Nanobody mutations against a Rid family hydrolase

Target, a Rid family hydrolase from Ramlibacter (possibly one domain of it): MSRIERLPARAPGRSGGSAYKDLVFAVATADDRSVGLKGQAAQALAKIGELLMAQGSDRARILTASVYLADISQKADFEAAWSEWVTADPAEWPMRSCVQAGLPPGILVEVVAAGVRSAPVE

Starting nanobody, numbered sequentially along the chain: EVQLVESGGGLVQAGGSLRLSCAASGSTSISLAMRWYRQAPGKQRELVASIYLRGRTEYVDSVKGRFTISRDNAENTLYLQMNSLKPEDTAVYYCWDFVFNSGFAKYWGQGTQVTVSS

Predicted structure:
Amino acid sequence: MSRIERLPARAPGRSGGSAYKDLVFAVATADDRSVGLKGQAAQALAKIGELLMAQGSDRARILTASVYLADISQKADFEAAWSEWVTADPAEWPMRSCVQAGLPPGILVEVVAAGVRSAPVE
Amino acid sequence: EVQLVESGGGLVQAGGSLRLSCAASGSTSISLAMRWYRQAPGKQRELVASIYLRGRTEYVDSVKGRFTISRDNAENTLYLQMNSLKPEDTAVYYCWDFVFNSGFAKYWGQGTQVTVSS
């Protein structure tokens, strides 16, 4: 009996989100790669919010966020988008890691988040 | 594009029951989550109940044990069974559908009035 829930795949071999019991996971990058890091971050974070909501969570219930930047010297532009997106209540702020990583051409940021939801109804 | 039409509202005495329906039409999109919201006069619209892709449900505390959200995939219809109704349940009830198509989209129904008399 499977206990892992998955959002429908948007690409072969992977899903944008999955859940187990009260834990939910989401991953996103920007769809519009023609904009700079702040714009790509805003898009990725918006998608994270949507993916969390689709699984019964939201941005107020994030445990951890892993942020991968193509160029860490541009972290200030990411911080601007993050500050506009994260909730105003410090008690809701997630643990966050932000590091540099090799990303596909045109992708300036990738975000992975883990959050919580109410326990599954059996 | 998805269109949502609610029905089943009306006037009922406290302690009574109603069953709301929300028929979804127009699209073969995958529904990731469906919800009922309600809005009482002069108040903000509030979440009442949610149902997710694999049938997981959630309820606001004030309706737990009295309301049941369910879904009929064959009829493409969302339901809200409302039992033990209270005057505080008086509101316009809205159906909400969160779908995945070429992207994420959210749709609202027009609403159905529920009035619970004391």
């Amino acid at each position: 009996m499977s206990r892992i829930e998955r959002l429908p795949a948007r690409a072969p071999g992977r899903s944008g989100g999955s859940a187990y019991k009260d834990l939910v996971f989401a991953v996103a990058t920007a769809d519009d790669r023609s904009v700079g890091l702040k714009g790509q971050a805003a898009q990725a974070l918006a998608k994270i919010g949507e993916l969390l909501m689709a699984q019964g969570s939201d941005r107020a219930r994030i445990l951890t966020a892993s942020v991968y930047l193509a160029d860490i010297s541009q972290k200030a532009d990411f911080e601007a988008a993050w500050s506009e997106w994260v909730t105003a209540d410090p008690a809701e702020w997630p643990m966050r890691s932000c590091v540099q990583a090799g990303l596909p051409p045109g992708i300036l940021v990738e975000v992975v988040a883990a959050g919580v939801r109410s326990a599954p109804v059996e | 594009e998805v269109q949502l039409v609610e029905s089943g509202g009306g006037l009922v005495q406290a302690g009574g029951s109603l069953r709301l329906s929300c028929a979804a039409s127009g699209s073969t999109s995958i529904s990731l989550a469906m919800r009922w919201y309600r809005q009482a006069p002069g108040k903000q619209r509030e979440l009442v109940a949610s149902i997710y892709l694999r049938g997981r449900t959630e309820y606001v505390d004030s309706v737990k044990g009295r309301f049941t959200i369910s879904r009929d995939n064959a009829e493409n219809t969302l339901y809200l069974q409302m039992n033990s109704l209270k005057p505080e349940d008086t509101a316009v009830y809205y159906c909400w559908d969160f779908v995945f198509n070429s992207g994420f989209a959210k749709y609202w129904g027009q609403g159905t009035q529920v009035t619970v008399s004391s």

All structures and binding effects described here are predictions rather than measurements.

1. What do F100L and F104M do to the starting nanobody? Result: The pair is computed to be favorable, and this mutant becomes the parent sequence. In CDR3, Leu100 keeps the old phenylalanine's contact with target Arg10 and also reaches Pro8. Met104 rests against target Glu50 and Leu51, as Phe104 does, while binder Ser102 gains a backbone hydrogen bond to Arg10. A better fit along this target loop may be responsible.

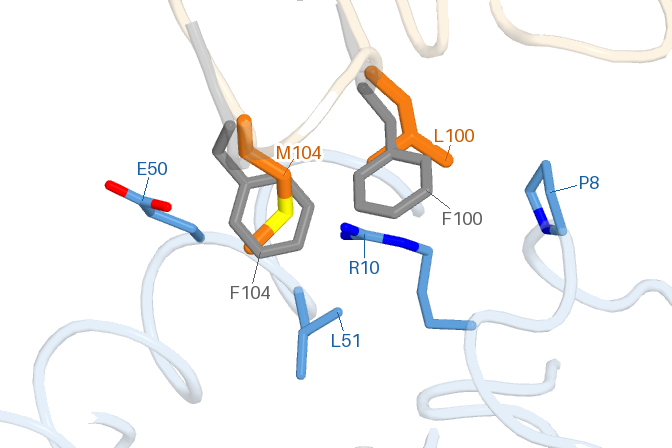
F104M and F100L with target Pro8, Arg10, Glu50 and Leu51; close-ups show old side chains in gray, new ones in orange and target residues in blue. Dashes in these pictures mark polar contacts in a single prediction; the description keeps to bonds found in a majority of the models.

2. How does the parent sequence respond to R54A and M104F? Result: They are predicted to stabilize the complex and are carried forward. In CDR2, Arg54 only grazes target Arg3 and Glu5, whereas the compact alanine settles against Glu5. Restored Phe104 keeps the contacts with target Glu50 and Leu51, although binder Leu100 loses Pro8. Either mutation could supply the gain.

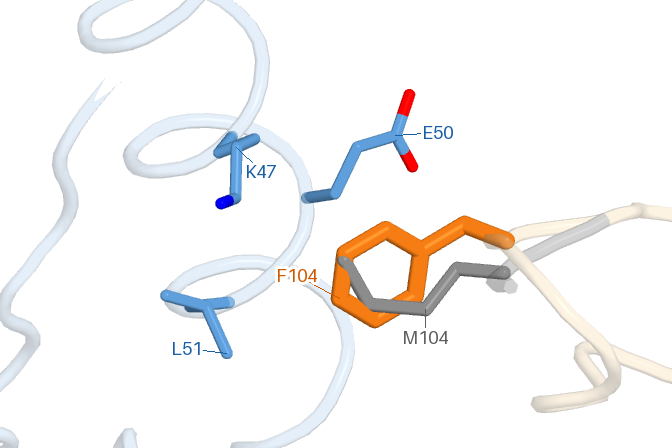
M104F with target Lys47, Glu50 and Leu51.

3. What follows from A33L and N101S? Result: The change is computed to be favorable, giving a new parent sequence. In CDR1, Ala33 hardly reaches target Ala54, but the longer leucine makes hydrophobic contact with target Met53. Ser101 forms a backbone hydrogen bond with target Arg10, which Asn101 only brushes. These gains apparently outweigh binder Arg56 losing its hydrogen bond to the backbone of target Ser118.

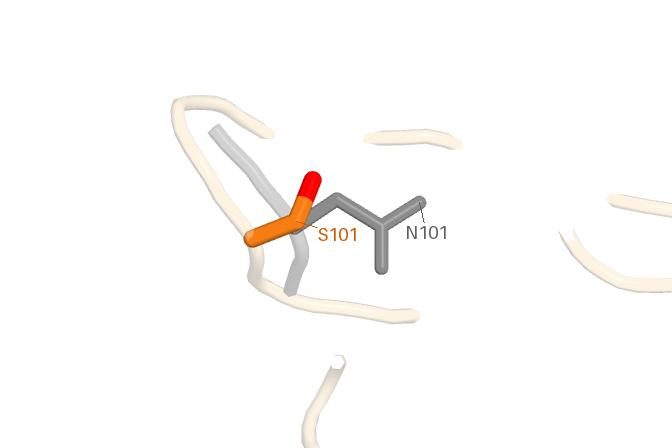
N101S, with no target residue close enough to be drawn.

4. What is the effect of L32N with A54N? Result: The mutations are predicted to destabilize the complex strongly, so the parent sequence stays. Binder Leu32 normally lies against target Pro8 and Ala54, and binder Ala54 against Glu5, but the mutant has no reliable placement. Polar asparagine plausibly makes a poor substitute for leucine on that nonpolar patch.

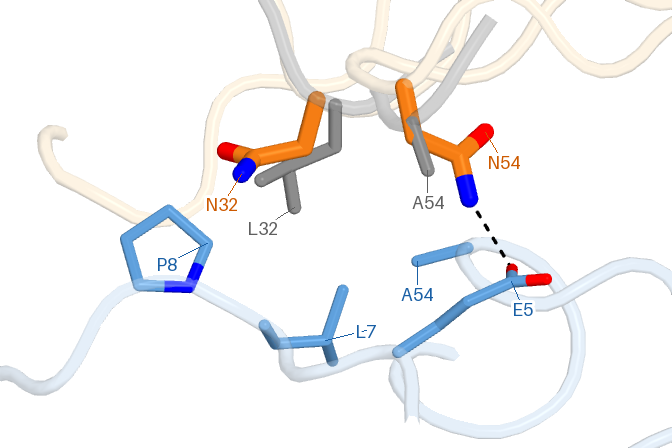
L32N and A54N with target Glu5, Leu7, Pro8 and Ala54.

5. How does a mutant with L32F, L33N, A54I and F104V fare? Result: It is computed to be highly unfavorable and is dropped. No dependable binding arrangement emerges. The mutations reshape side chains that touch target Pro8 and Ala54, Met53, Glu5, and Glu50 and Leu51, respectively, so none can be singled out.

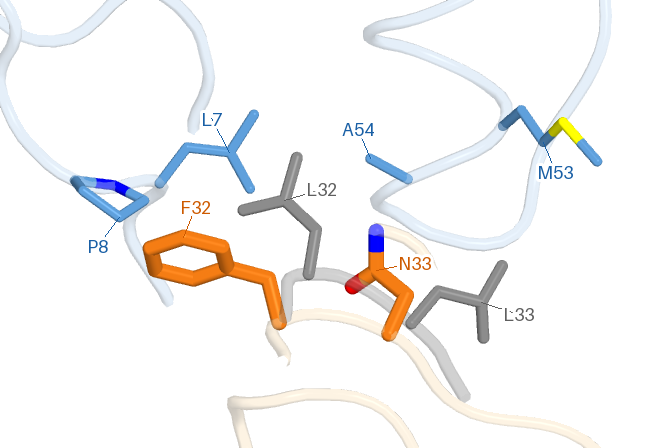
L32F and L33N, overlaid on the parent's pose, with target Leu7, Pro8, Met53 and Ala54.

6. What happens with T28D, M34Q, L100F and K106R? Result: The set is computed to be about neutral, and the parent sequence is retained. Binder positions 28 and 34 make no lasting target contact before or after. Phe100 touches target Arg10 as leucine does. Arg106 preserves the lysine's salt bridge to target Glu50 but loses Met53. The largely conserved contacts fit the unchanged outcome.

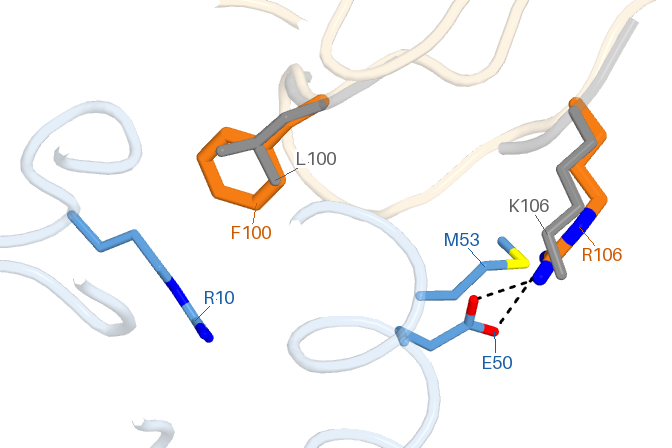
K106R and L100F with target Arg10, Glu50 and Met53.

7. What do R35M, A54Y, R56E and S101Q do together? Result: A large destabilization of the complex is predicted, and they are discarded. In the parent sequence, Arg35 skims target Met53, Ala54 touches Glu5, Arg56 lies against Arg117, and Ser101 hydrogen-bonds to Arg10. Reversing the charge at binder position 56 might seem to suit target Arg117, yet this mutant cannot be placed with confidence.

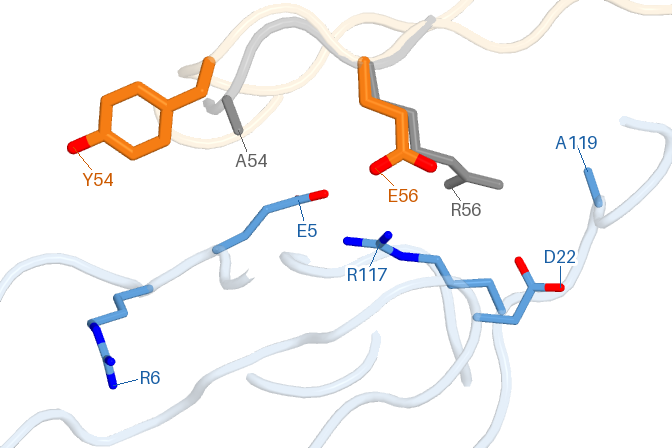
R56E and A54Y, overlaid on the parent's pose, with target Glu5, Arg6, Asp22, Arg117 and Ala119.

8. How do M34Q, L53W, S102D and K106R affect the complex? Result: They are predicted to stabilize it, and the mutant becomes the parent sequence. Binder Trp53 covers target Leu7 as well as Pro8, where leucine reaches only Pro8. Gln34 and Asp102 make no steady target contact, and Arg106 keeps the lysine's contacts with target Glu50 and Met53. Binder Arg56 gains a salt bridge to Glu5, while Phe98 loses Met53. Since M34Q and K106R also appear in neutral mutant 6, the broad tryptophan ring is a likely contributor, though it is not tested alone.

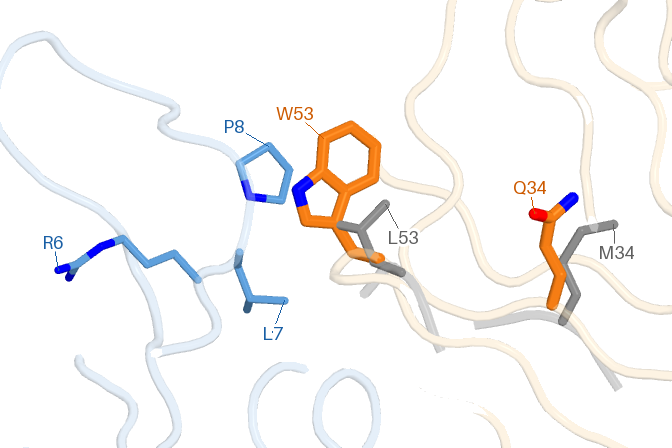
L53W and M34Q with target Arg6, Leu7 and Pro8.

9. What comes of Y52H, A54S, R56W and L100F? Result: The combination is computed to be very unfavorable and is not kept. The mutant has no trustworthy pose. Binder Tyr52 normally spans target Ala54, Gln55 and Gly56, and Arg56 pairs with Glu5 and hydrogen-bonds to the Gln55 backbone. Losing these may matter more than the changes at binder positions 54 and 100, beside target Glu5 and Arg10.

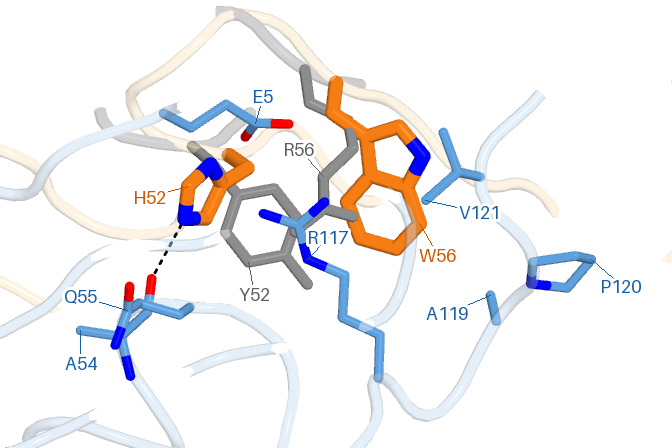
R56W and Y52H with target Glu5, Ala54, Gln55, Arg117, Ala119, Pro120 and Val121.

10. How does the parent sequence take L33I, R35K, R56L and W96Y? Result: These are predicted to destabilize the complex severely and are set aside. No convincing placement is found. Binder Leu33 and Arg35 now only graze target Met53, while Trp96 rests against it. Three mutations are conservative, but leucine cannot reproduce Arg56's salt bridge to target Glu5, making R56L a reasonable suspect.

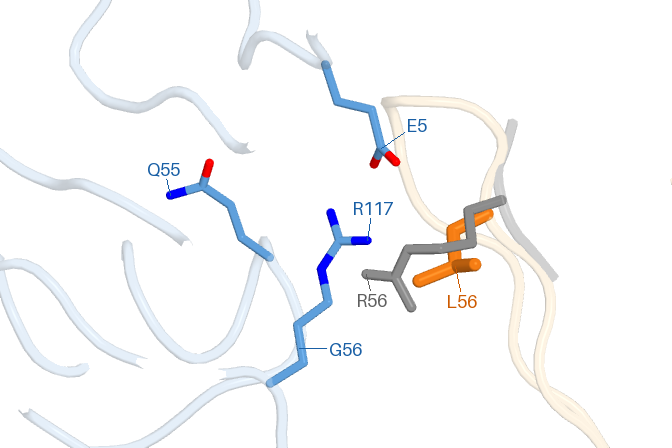
R56L, overlaid on the parent's pose, with target Glu5, Gln55, Gly56 and Arg117.

11. What is the outcome of R35Q, Y52L, W53I and F98V? Result: They are computed to be strongly unfavorable, leaving the parent sequence in place. Gln35 still only skims target Met53, but each aromatic replacement covers less of the target: Leu52 loses Gly56, Ile53 loses Leu7, and Val98 loses Ala54. The nanobody shifts, and its Leu32 leaves target Pro8 and Ala54. New contacts, including a hydrogen bond from binder Arg56 to the Ser118 backbone, apparently cannot make up for the missing rings.

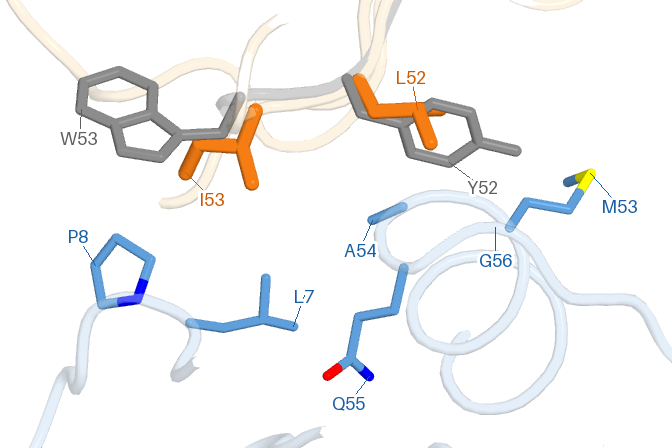
Y52L and W53I, with the parent overlaid on the new pose, beside target Leu7, Pro8, Met53, Ala54, Gln55 and Gly56.

12. What do W53V and R56D do? Result: The pair is predicted to destabilize the complex greatly and is rejected. The mutant's position is uncertain. Valine offers far less surface than tryptophan to target Leu7 and Pro8. Aspartate could complement target Arg117, but it would also replace the attraction to Glu5 with possible repulsion.

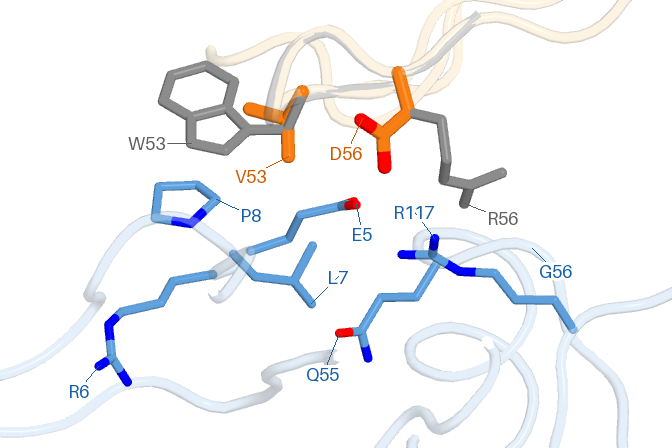
R56D and W53V, overlaid on the parent's pose, with target Glu5, Arg6, Leu7, Pro8, Gln55, Gly56 and Arg117.

13. How does a mutant with Y59A and F104R compare? Result: It is computed to be far less favorable, so the parent sequence stands. Binder position 59 has no steady target contact either way. Phe104 lies across target Lys47, Glu50 and Leu51. Arginine forms salt bridges with target Asp31 and Glu50, but loses Leu51 and sits near positively charged Arg10 and Lys47. Binder Ser101 also loses its hydrogen bond to Arg10. Ion pairs seem a poor trade for hydrophobic contact here, though Y59A could act indirectly.

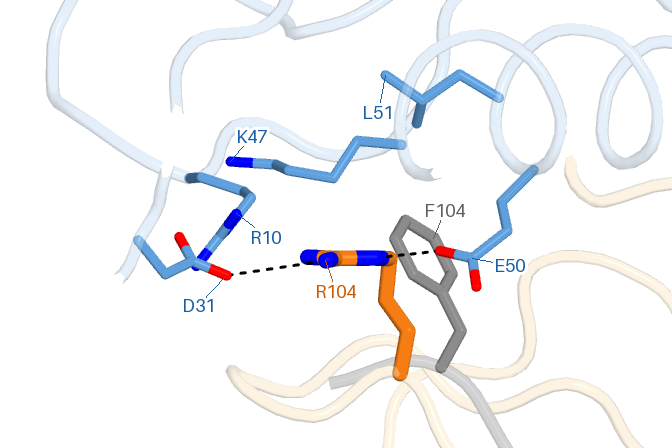
F104R with target Arg10, Asp31, Lys47, Glu50 and Leu51.

14. What happens with W53R and A54G? Result: The complex is predicted to be strongly destabilized, and neither mutation is kept. Binder Arg53 retains target Pro8 but not Leu7. Gly54 exchanges alanine's contact with target Glu5 for a backbone hydrogen bond to Arg3. Binder Arg56 loses its salt bridge, and Trp96 and Arg106 leave target Met53, although Phe98 gains it. Changes in CDR2 thus seem to spread across the interface.

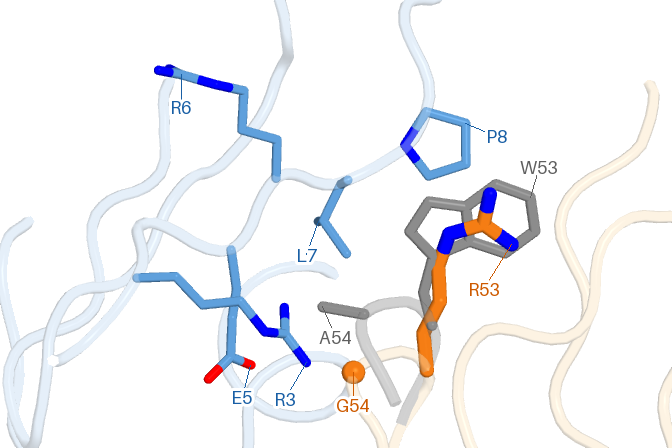
W53R and A54G with target Arg3, Glu5, Arg6, Leu7 and Pro8.

15. What is the effect of F98H with F104R? Result: This pair is computed to be highly unfavorable and is dropped. His98 hydrogen-bonds to target Glu50, which phenylalanine simply leans against, and touches Met53 and Ala54. Arg104, however, holds no steady target contact, and binder Trp96 loses Met53. As in mutant 13, nothing at position 104 covers target Leu51, which may be the shared weakness.

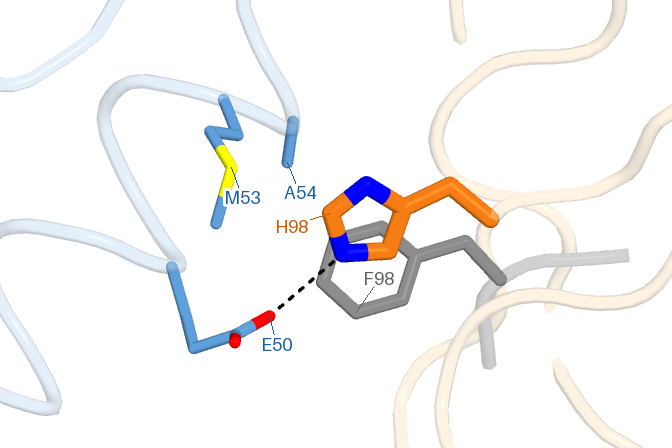
F98H with target Glu50, Met53 and Ala54.

16. How do L32F and R106I change the prediction? Result: They are predicted to destabilize the complex sharply, and the parent sequence remains. No reliable pose is obtained. Isoleucine cannot form Arg106's salt bridge to target Glu50, and phenylalanine may be too bulky for Leu32's place against target Pro8 and Ala54. Mutant 5 also carries L32F, but neither mutant isolates it.

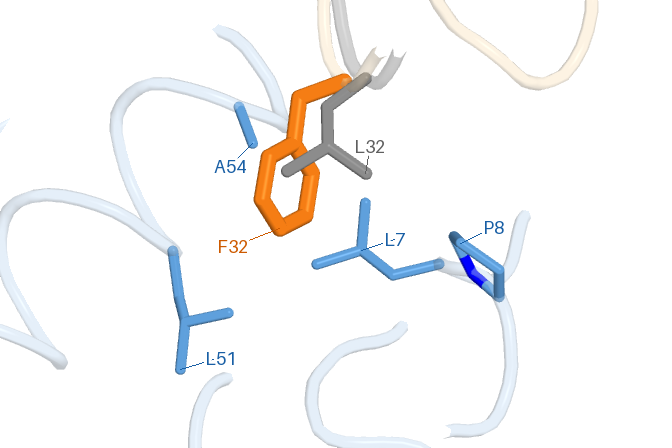
L32F, overlaid on the parent's pose, with target Leu7, Pro8, Leu51 and Ala54.

17. What follows from A54P, R56N, F98L and F104V? Result: The mutant is computed to be much less favorable and is discarded. Binder Pro54 still touches target Glu5, but Asn56 gives up the arginine's interactions and merely brushes Val121. Leu98 loses target Ala54, Val104 loses Leu51, and binder Tyr52 slips off Ala54 and Gln55. The shorter side chains probably cover the target helix too sparsely, despite gains by binder Leu33 and Trp53.

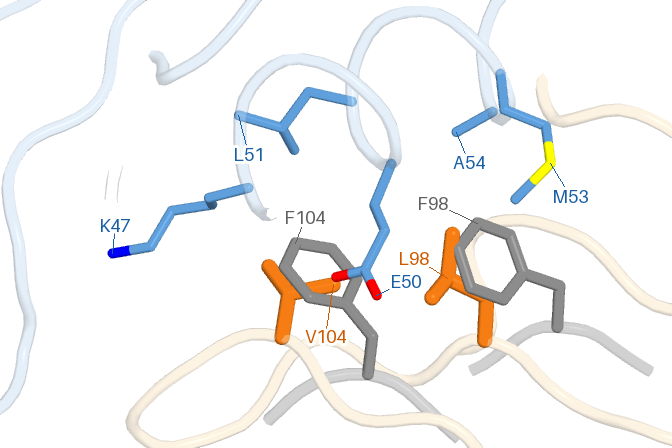
F104V and F98L with target Lys47, Glu50, Leu51, Met53 and Ala54.

18. What do L33I and A54Y do? Result: They are predicted to destabilize the complex, so the parent sequence is kept. Ile33 sits more closely than leucine against target Met53 and Ala54. Tyr54 keeps target Glu5 and adds hydrogen bonds to Arg117 and the Gln55 backbone, while binder Trp53 also gains contacts. However, binder Leu32 loses Pro8, and Tyr52 loses target Ala54 and Gln55. The new contacts may come at the expense of better ones.

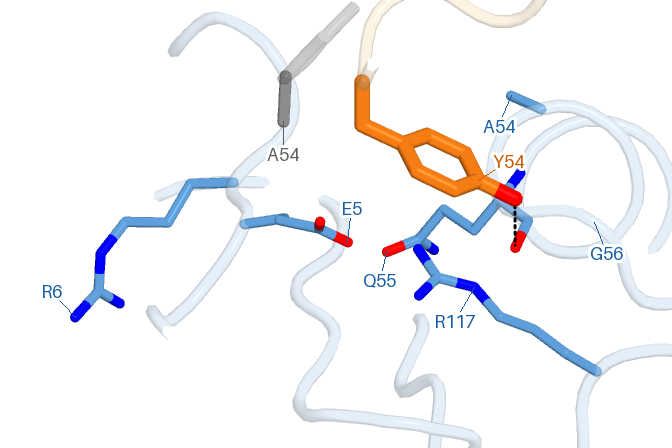
A54Y with target Glu5, Arg6, Ala54, Gln55, Gly56 and Arg117.

The best design overall is mutant 8, computed to be far more favorable than the start, with a confidently predicted interface: EVQLVESGGGLVQAGGSLRLSCAASGSTSISLLQRWYRQAPGKQRELVASIYWAGRTEYVDSVKGRFTISRDNAENTLYLQMNSLKPEDTAVYYCWDFVLSDGFARYWGQGTQVTVSS

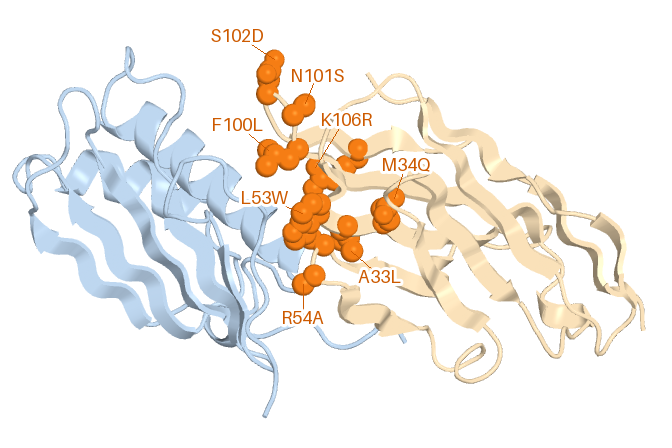
The final complex, with the target in pale blue, the binder in pale orange and side chains that differ from the start as orange spheres.

The predictions favor broad hydrophobic coverage of two target patches, though every mutant combines mutations and individual preferences remain inferences. At the target's Leu7–Pro8 loop, they favor binder Ile30, Leu32 and the large ring of Trp53. Along the target helix from Lys47 to Gln55, they favor aromatic Tyr52, Trp96, Phe98 and Phe104, with position 104 reaching Leu51.

Around these patches, the predictions favor binder Arg56 paired with target Glu5, a positive side chain at 106 paired with Glu50, and small Ala54 beside Glu5. Binder Leu100 and Ser101 suit target Arg10. The changes to avoid appear to be shrinking the aromatic side chains, putting arginine at binder position 53 or 104, and replacing binder Leu32, Ala54 or Arg56. Extra hydrogen bonds or salt bridges do not appear to repay lost hydrophobic contact.